The target is a DUF503 domain-containing protein from a Syntrophomonadaceae bacterium.

Target sequence: MLILYGTIEIFMPYSNSLKAKRKIVNSLVDRLRKRVNLSISEVDYHDLWQRSLIGFAIVNSNQKELEKYVTYINDTLFNYFSDIEITAFDYDIISIENN

Starting nanobody, numbered sequentially along the chain: QVQLVESGGGLVQAGGSLRLSCAVSGRNSNPYFMGWFRQAPGKEREFVAGINLDGDITYVADSAKGRFTISRDNAKNSVYLQMDSLKPEDTALYYCAAANPVSRRTVARPEAYKYWGQGTQVTVSS

In silico complex, binder last:
């Protein structure tokens, strides 16, 4: 079985409160969940108004499907979240054998 | 694990044309966003043009608008910069760069690009 996992670090220059940040992060997480069967949540910087680290993981048997999901994540961030900056996006695909 | 190799640079007279190519290889031969940057002697590296994976969204710097066209052929794992109406101020070392991902706010920032080619020299004589 294959696992795509990674993190997305974002900067939100127009976020001026934790409430404003959470609205942006929740919108991003919700849009990705609707289109991709993934585990996703904020994993760091919970108390910062303008930063978030978002972790995600996707299980599949097909590497090409996982690569499509990376493309979809990129496309979603680029097209729908023009008021944020992506400061890091790190991911890998690992193979796990059940022995 | 992306490798970028530029080609197509050279010497050309003002008003002439050149087409730069960037061959993309490695683990990800189709990065989401590709850009061209240039660096003239004594100046900072500056954004020239960028293109997304589908090729339907492009950016061209104001200094090159109407003269340069970026295109992409994912079947050939290549990105192109067509440079027309070249001027002496276009003289620079031209770099291909790749980002996966990039945001619309940062497409012109060199820091958004993880992978870089070695560059190809363009020299425009008056």
């Amino acid at each position: 079985m294959l696992i795509l996992y990674g993190t997305i670090e974002i900067f939100m220059p127009y976020s001026n409160s934790l409430k404003a940040k959470r609205k942006i992060v929740n919108s991003l997480v919700d849009r990705l969940r609707k289109r991709v069967n993934l585990s996703i949540s904020e994993v760091d910087y919970h108390d910062l108004w303008q930063r978030s680290l978002i972790g995600f993981a996707i299980v599949n048997s097909n590497q090409k499907e996982l690569e499509k999901y990376v493309t979809y994540i990129n496309d979603t961030l680029f097209n729908y979240f023009s008021d944020i900056e992506i400061t890091a996006f790190d991911y890998d695909i690992i193979s796990i054998e059940n022995n | 694990q992306v490798q970028l190799v530029e080609s197509g640079g050279g010497l050309v007279q003002a008003g002439g044309s050149l087409r730069l190519s960037c061959a993309v290889s490695g683990r990800n031969s189709n990065p989401y966003f590709m850009g061209w940057f240039r660096q003239a002697p004594g100046k900072e590296r500056e954004f020239v043009a960028g293109i997304n994976l589908d090729g339907d969204i492009t950016y061209v710097a104001d200094s090159a608008k109407g003269r340069f066209t970026i295109s992409r052929d994912n079947a050939k794992n290549s990105v192109y910069l067509q440079m027309d109406s070249l001027k002496p101020e276009d003289t620079a070392l031209y770099y291909c760069a790749a980002a996966n991902p990039v945001s619309r706010r940062t497409v012109a920032r060199p820091e958004a690009y993880k992978y870089w080619g070695q560059g190809t020299q363009v020299t425009v004589s008056s």

Every structure and every effect on binding described here is a computed prediction, not a measurement.

The first candidate is R105L, in the binder's CDR3. The arginine hydrogen-bonds to target Y14, lies against S82 through E85, and forms a salt bridge with E85. Predicted affinity is essentially unchanged, and the starting design remains the incumbent. The leucine variant has no reliable pose, but the tie suggests that the arginine's polar contacts are dispensable.

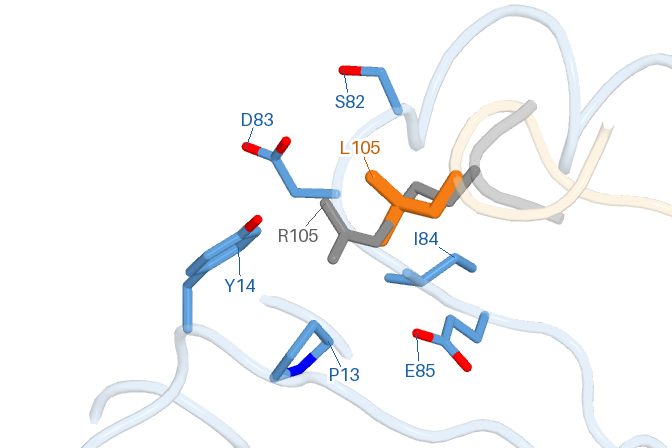
R105L beside target Y14 and S82 through E85, with the old side chain gray, the new one orange and target residues blue. Only one of the repeated predictions is pictured each time, with dashes for its possible hydrogen bonds; the discussion ignores those that don't recur across predictions.

L53Y enlarges a CDR2 leucine that only grazes T71 on the target's helix. This candidate is predicted to bind worse. Its placement is uncertain, though a large aromatic ring may be hard to accommodate here.

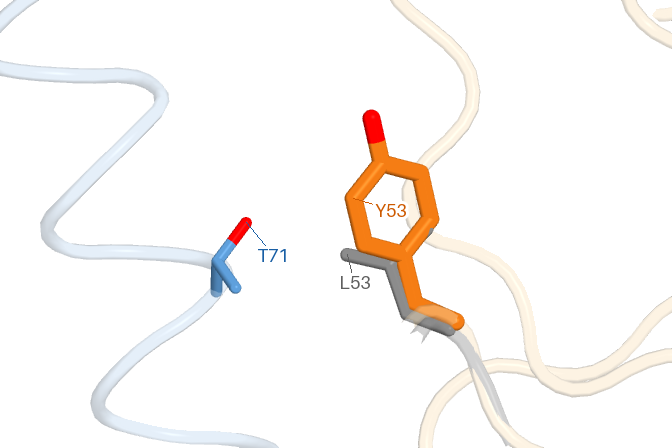
L53Y near target T71, with the variant laid onto the earlier design's pose.

In CDR1, Y32D replaces a tyrosine that rests on target N74, D75 and F78 and hydrogen-bonds to D75. Predicted affinity falls. No dependable pose emerges, but aspartate plausibly costs twice, removing the ring and bringing a negative charge toward D75.

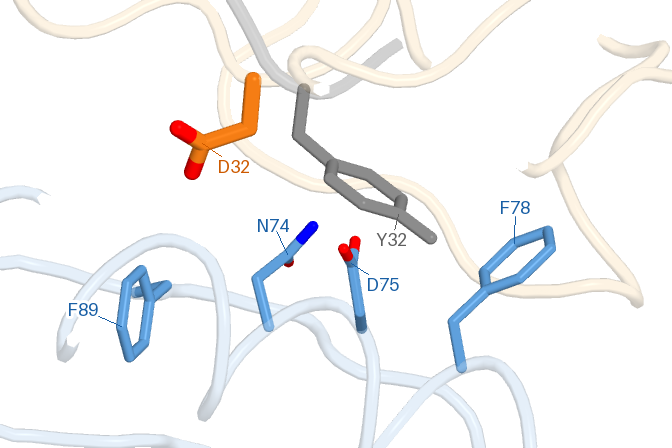
Y32D with target N74, D75, F78 and F89.

D54S alters a CDR2 aspartate that has no consistent contact with the target. The score puts it level with the incumbent, so it is not kept. The serine makes no lasting contact either, although neighboring binder L53 now settles against target T71. This position seems to contribute little.

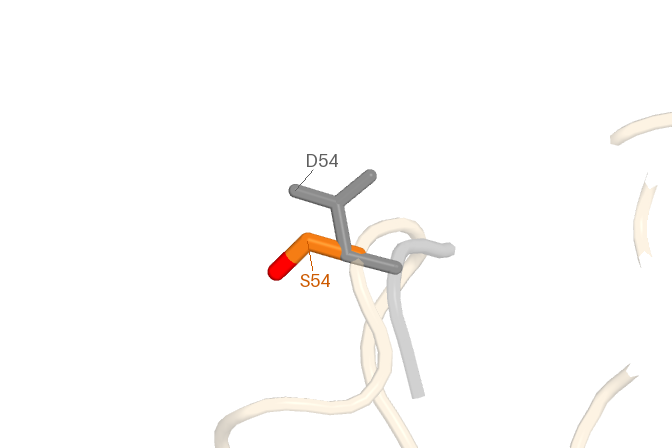
D54S, with no target residue close enough to be drawn.

L53S/N100Q/V107L changes the leucine near target T71 and two CDR3 residues: N100, which hydrogen-bonds to target N74, and V107, which leans on target F78. The combination is inferior by the score. With no trustworthy pose and three simultaneous mutations, the loss cannot be assigned to any one.

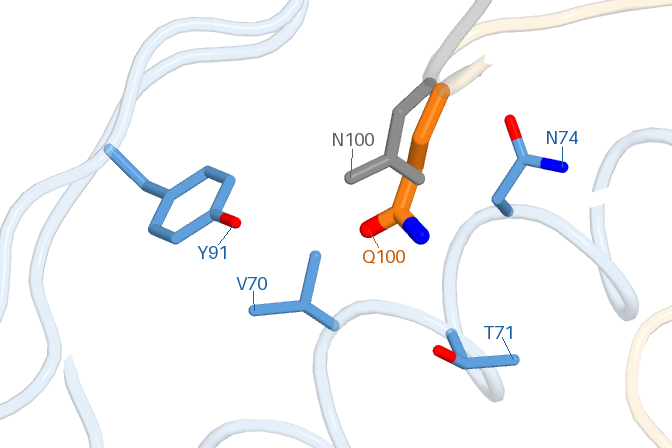
N100Q with target V70, T71, N74 and Y91.

Y59S removes a CDR2 ring that lies against target F78. Predicted binding holds steady, and the incumbent stays. The serine loses touch with the target, and the interface shifts: binder Y32 and S103 lose packing on target F78 and I86, respectively, and binder R104 loses its bond to the F78 backbone. Meanwhile, binder Y32 and N52 gain hydrogen bonds to target D75, while binder D56 comes near that like charge. The gains may offset the losses.

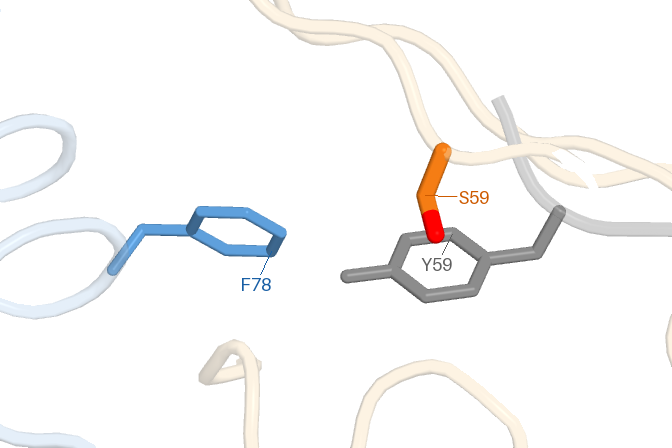
Y59S beside target F78.

F33V shrinks a CDR1 phenylalanine that also touches target F78. Here predicted affinity drops. The model cannot place the variant with confidence; perhaps valine is too short to reach F78 or to support the neighboring binder loops.

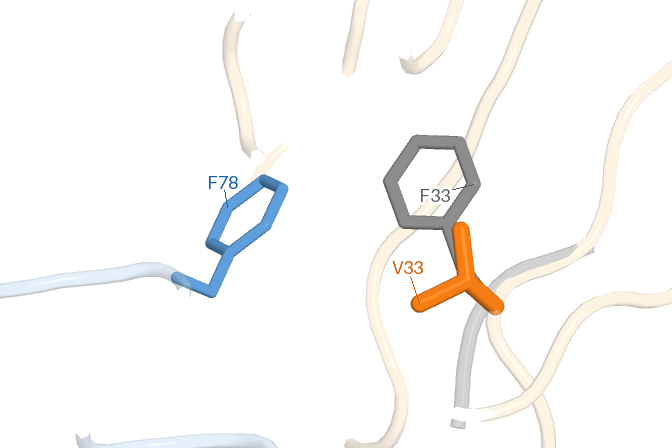
F33V near target F78, with the variant laid onto the earlier design's pose.

Y32H/L53Q/R104V spans all three CDRs. It replaces the tyrosine bonded to target D75, the leucine near target T71, and an arginine that both packs against target F78 and hydrogen-bonds to its backbone. The candidate is predicted to bind worse. Its pose is unresolved, and the three effects cannot be separated.

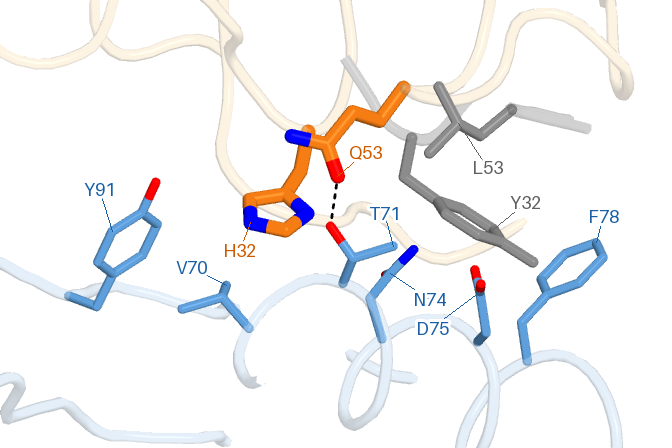
Y32H/L53Q with target T71, N74, D75 and F78.

Y32F removes only the hydroxyl from the tyrosine that covers target N74, D75 and F78. By the score, it is inferior to the incumbent. There is no firm pose to inspect, but phenylalanine keeps the ring and cannot donate a side-chain hydrogen bond to D75. Together with Y32D, this suggests that the position needs a hydroxyl presented at tyrosine's full reach.

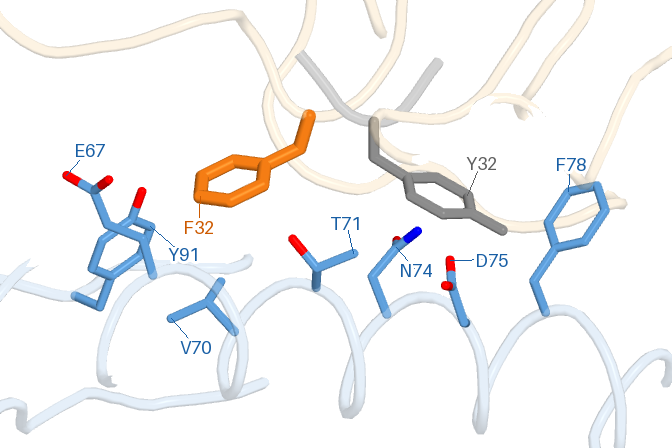
Y32F with target T71, N74, D75 and F78.

N100A/V102M/R105M lies wholly within CDR3, where N100 bonds to target N74, V102 touches target F78, and R105 pairs with target E85. Predicted affinity declines, and no convincing pose remains. Since R105L was tolerated, loss of the salt bridge alone is an unlikely explanation.

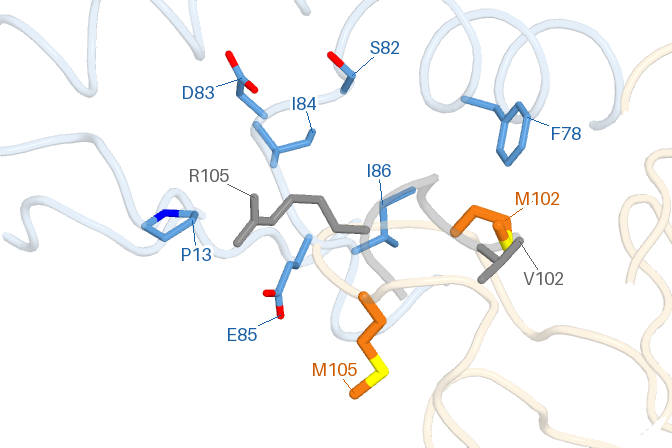
V102M/R105M near target F78 and S82 through I86, with the variant laid onto the earlier design's pose.

T106Y puts a large ring in place of a CDR3 threonine that sits against E85 on the target's strand. The model expects worse binding. The new contacts are uncertain, though tyrosine may crowd a spot that suits a compact residue.

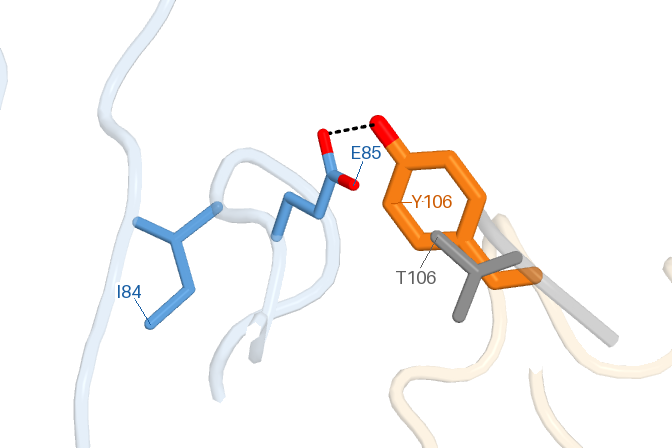
T106Y beside target I84 and E85.

S103T adds a methyl group to the CDR3 serine that touches target I86. Predicted affinity goes down, with no reliable pose to show why. One possibility is that the loop runs too close to the target to accept a branched side chain.

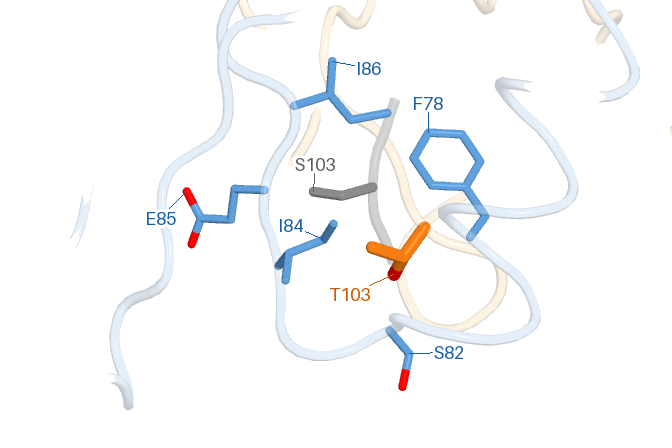
S103T with target F78, I84, E85 and I86.

L53G strips away the side chain that brushes target T71. This scores as inferior, and the pose is again uncertain. Glycine may loosen CDR2 as well as giving up the contact. With tyrosine also unfavorable, an intermediate size seems to suit the position.

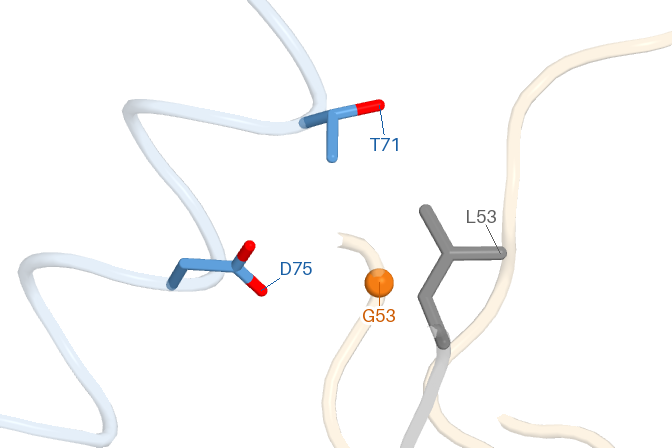
L53G near target T71 and D75.

I57L/Y59R/V107T changes three binder residues that all rest on target F78. The candidate is predicted to bind worse than the incumbent. No secure pose is found and no single mutation can be blamed, but making the surroundings of an aromatic ring more polar is a plausible cost.

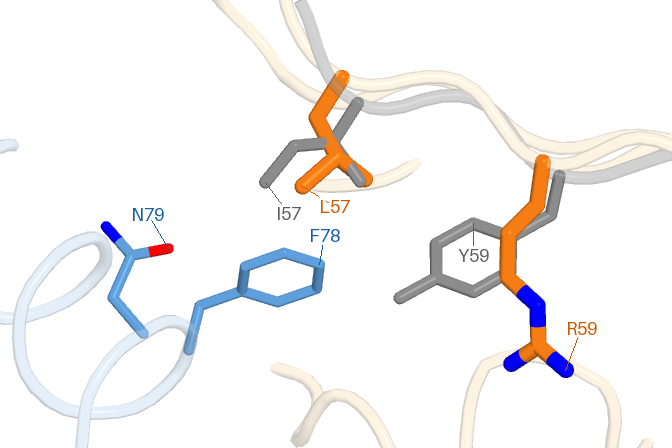
I57L/Y59R beside target F78 and N79.

L53V/Y59L/R105L replaces the leucine grazing target T71, the tyrosine on target F78, and the arginine paired with target E85. Predicted affinity rises sharply, and this candidate becomes the incumbent, carrying all three mutations forward. Binder V53 now packs against T71, L59 keeps the contact with F78, and L105 lies on target P13, I84 and E85. Binder N52 gains a hydrogen bond to target D75, while binder D56 approaches that like charge and Y32 leaves F78. Better-fitting aliphatic side chains may seat the loops more snugly. R105L alone changed little, however, and the other two were never tried singly, so the credit belongs to the set.

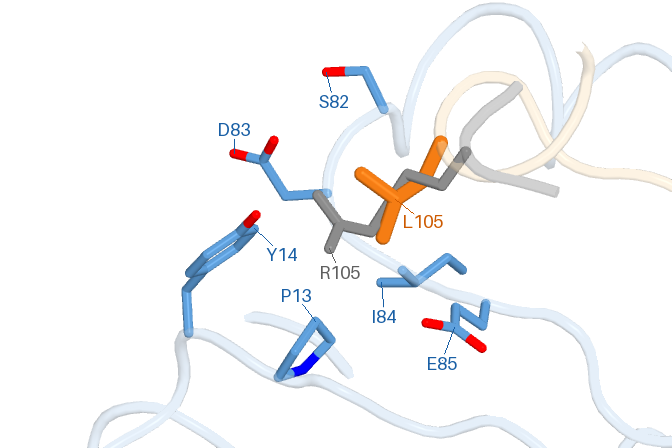
R105L with target P13, Y14 and S82 through E85.

R104Q is made on this new background, where the arginine packs against target F78 and S82 and hydrogen-bonds to N79 and the F78 backbone. The candidate is predicted to bind better and takes over as incumbent. Glutamine retains the packing and the backbone bond but gives up N79. Binder L105 now also reaches target D83, while binder F33 loses contact with F78. A shorter, neutral donor probably does the essential job with less bulk and flexibility.

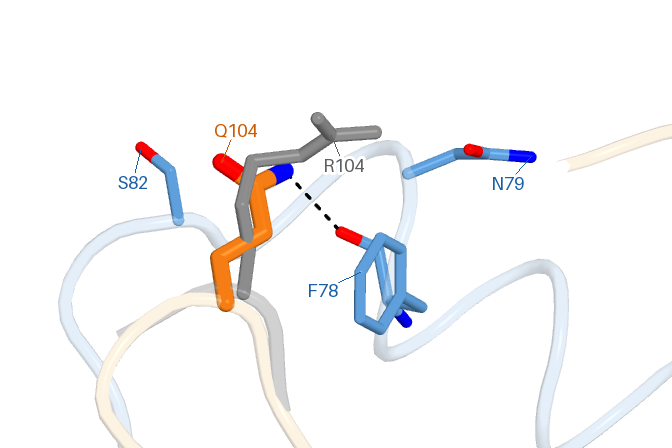
R104Q with target F78, N79 and S82.

P101Y replaces a CDR3 proline lying on I86, A88 and F89 of the target's strand. Predicted affinity rises by a large margin, and the mutation is kept. Tyrosine preserves those contacts, extends onto target T87, and hydrogen-bonds to its backbone. The likely benefit is broader coverage of a largely hydrophobic surface, combined with a polar anchor to the strand.

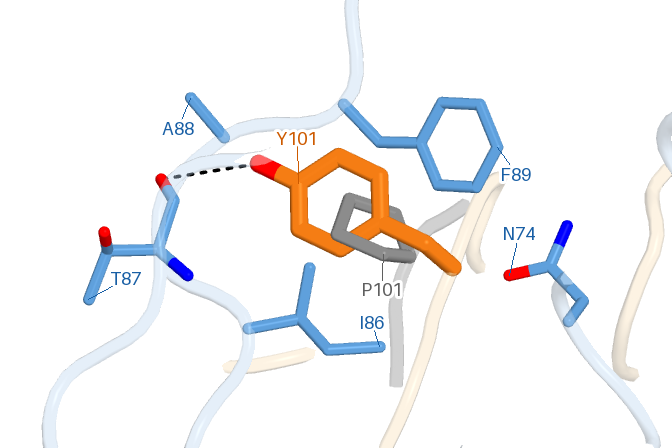
P101Y with target N74 and I86 through F89.

The best design overall carries L53V/Y59L/P101Y/R104Q/R105L. It is predicted to bind far better than the starting nanobody, and its modelled interface is confident.

Final sequence: QVQLVESGGGLVQAGGSLRLSCAVSGRNSNPYFMGWFRQAPGKEREFVAGINVDGDITLVADSAKGRFTISRDNAKNSVYLQMDSLKPEDTALYYCAAANYVSQLTVARPEAYKYWGQGTQVTVSS

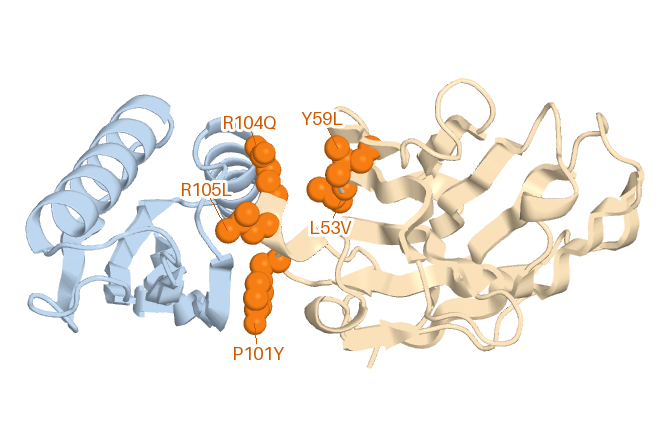
The whole final complex, with the target pale blue, the binder pale orange and side chains that differ from the start as orange spheres.

The predictions favor a binder that grips both the target's helix, from T71 to N79, and its strand, from E85 to F89. On the helix, F78 is the hub, surrounded by hydrophobic binder residues I57, L59, V102 and V107, with neutral Q104 bonding to its backbone. Target D75 takes hydrogen bonds from binder Y32 and N52, and target T71 suits a modest aliphatic residue such as V53. Binder D54 and D56 end up near D75, a possible repulsion, although removing D54 made no clear difference in the starting design.

Along the strand and adjoining loops, the predictions favor tyrosine at binder position 101, small residues at 103 and 106, and, alongside the other mutations, leucine at 105 against target P13, Y14 and I84. Binder R109 keeps a salt bridge to target E85. They disfavor replacing binder Y32, shrinking F33, enlarging S103 or T106, and putting glycine or tyrosine at 53. Those warnings all come from the starting background and from variants with uncertain poses, so the direction of each predicted effect is firmer than its explanation.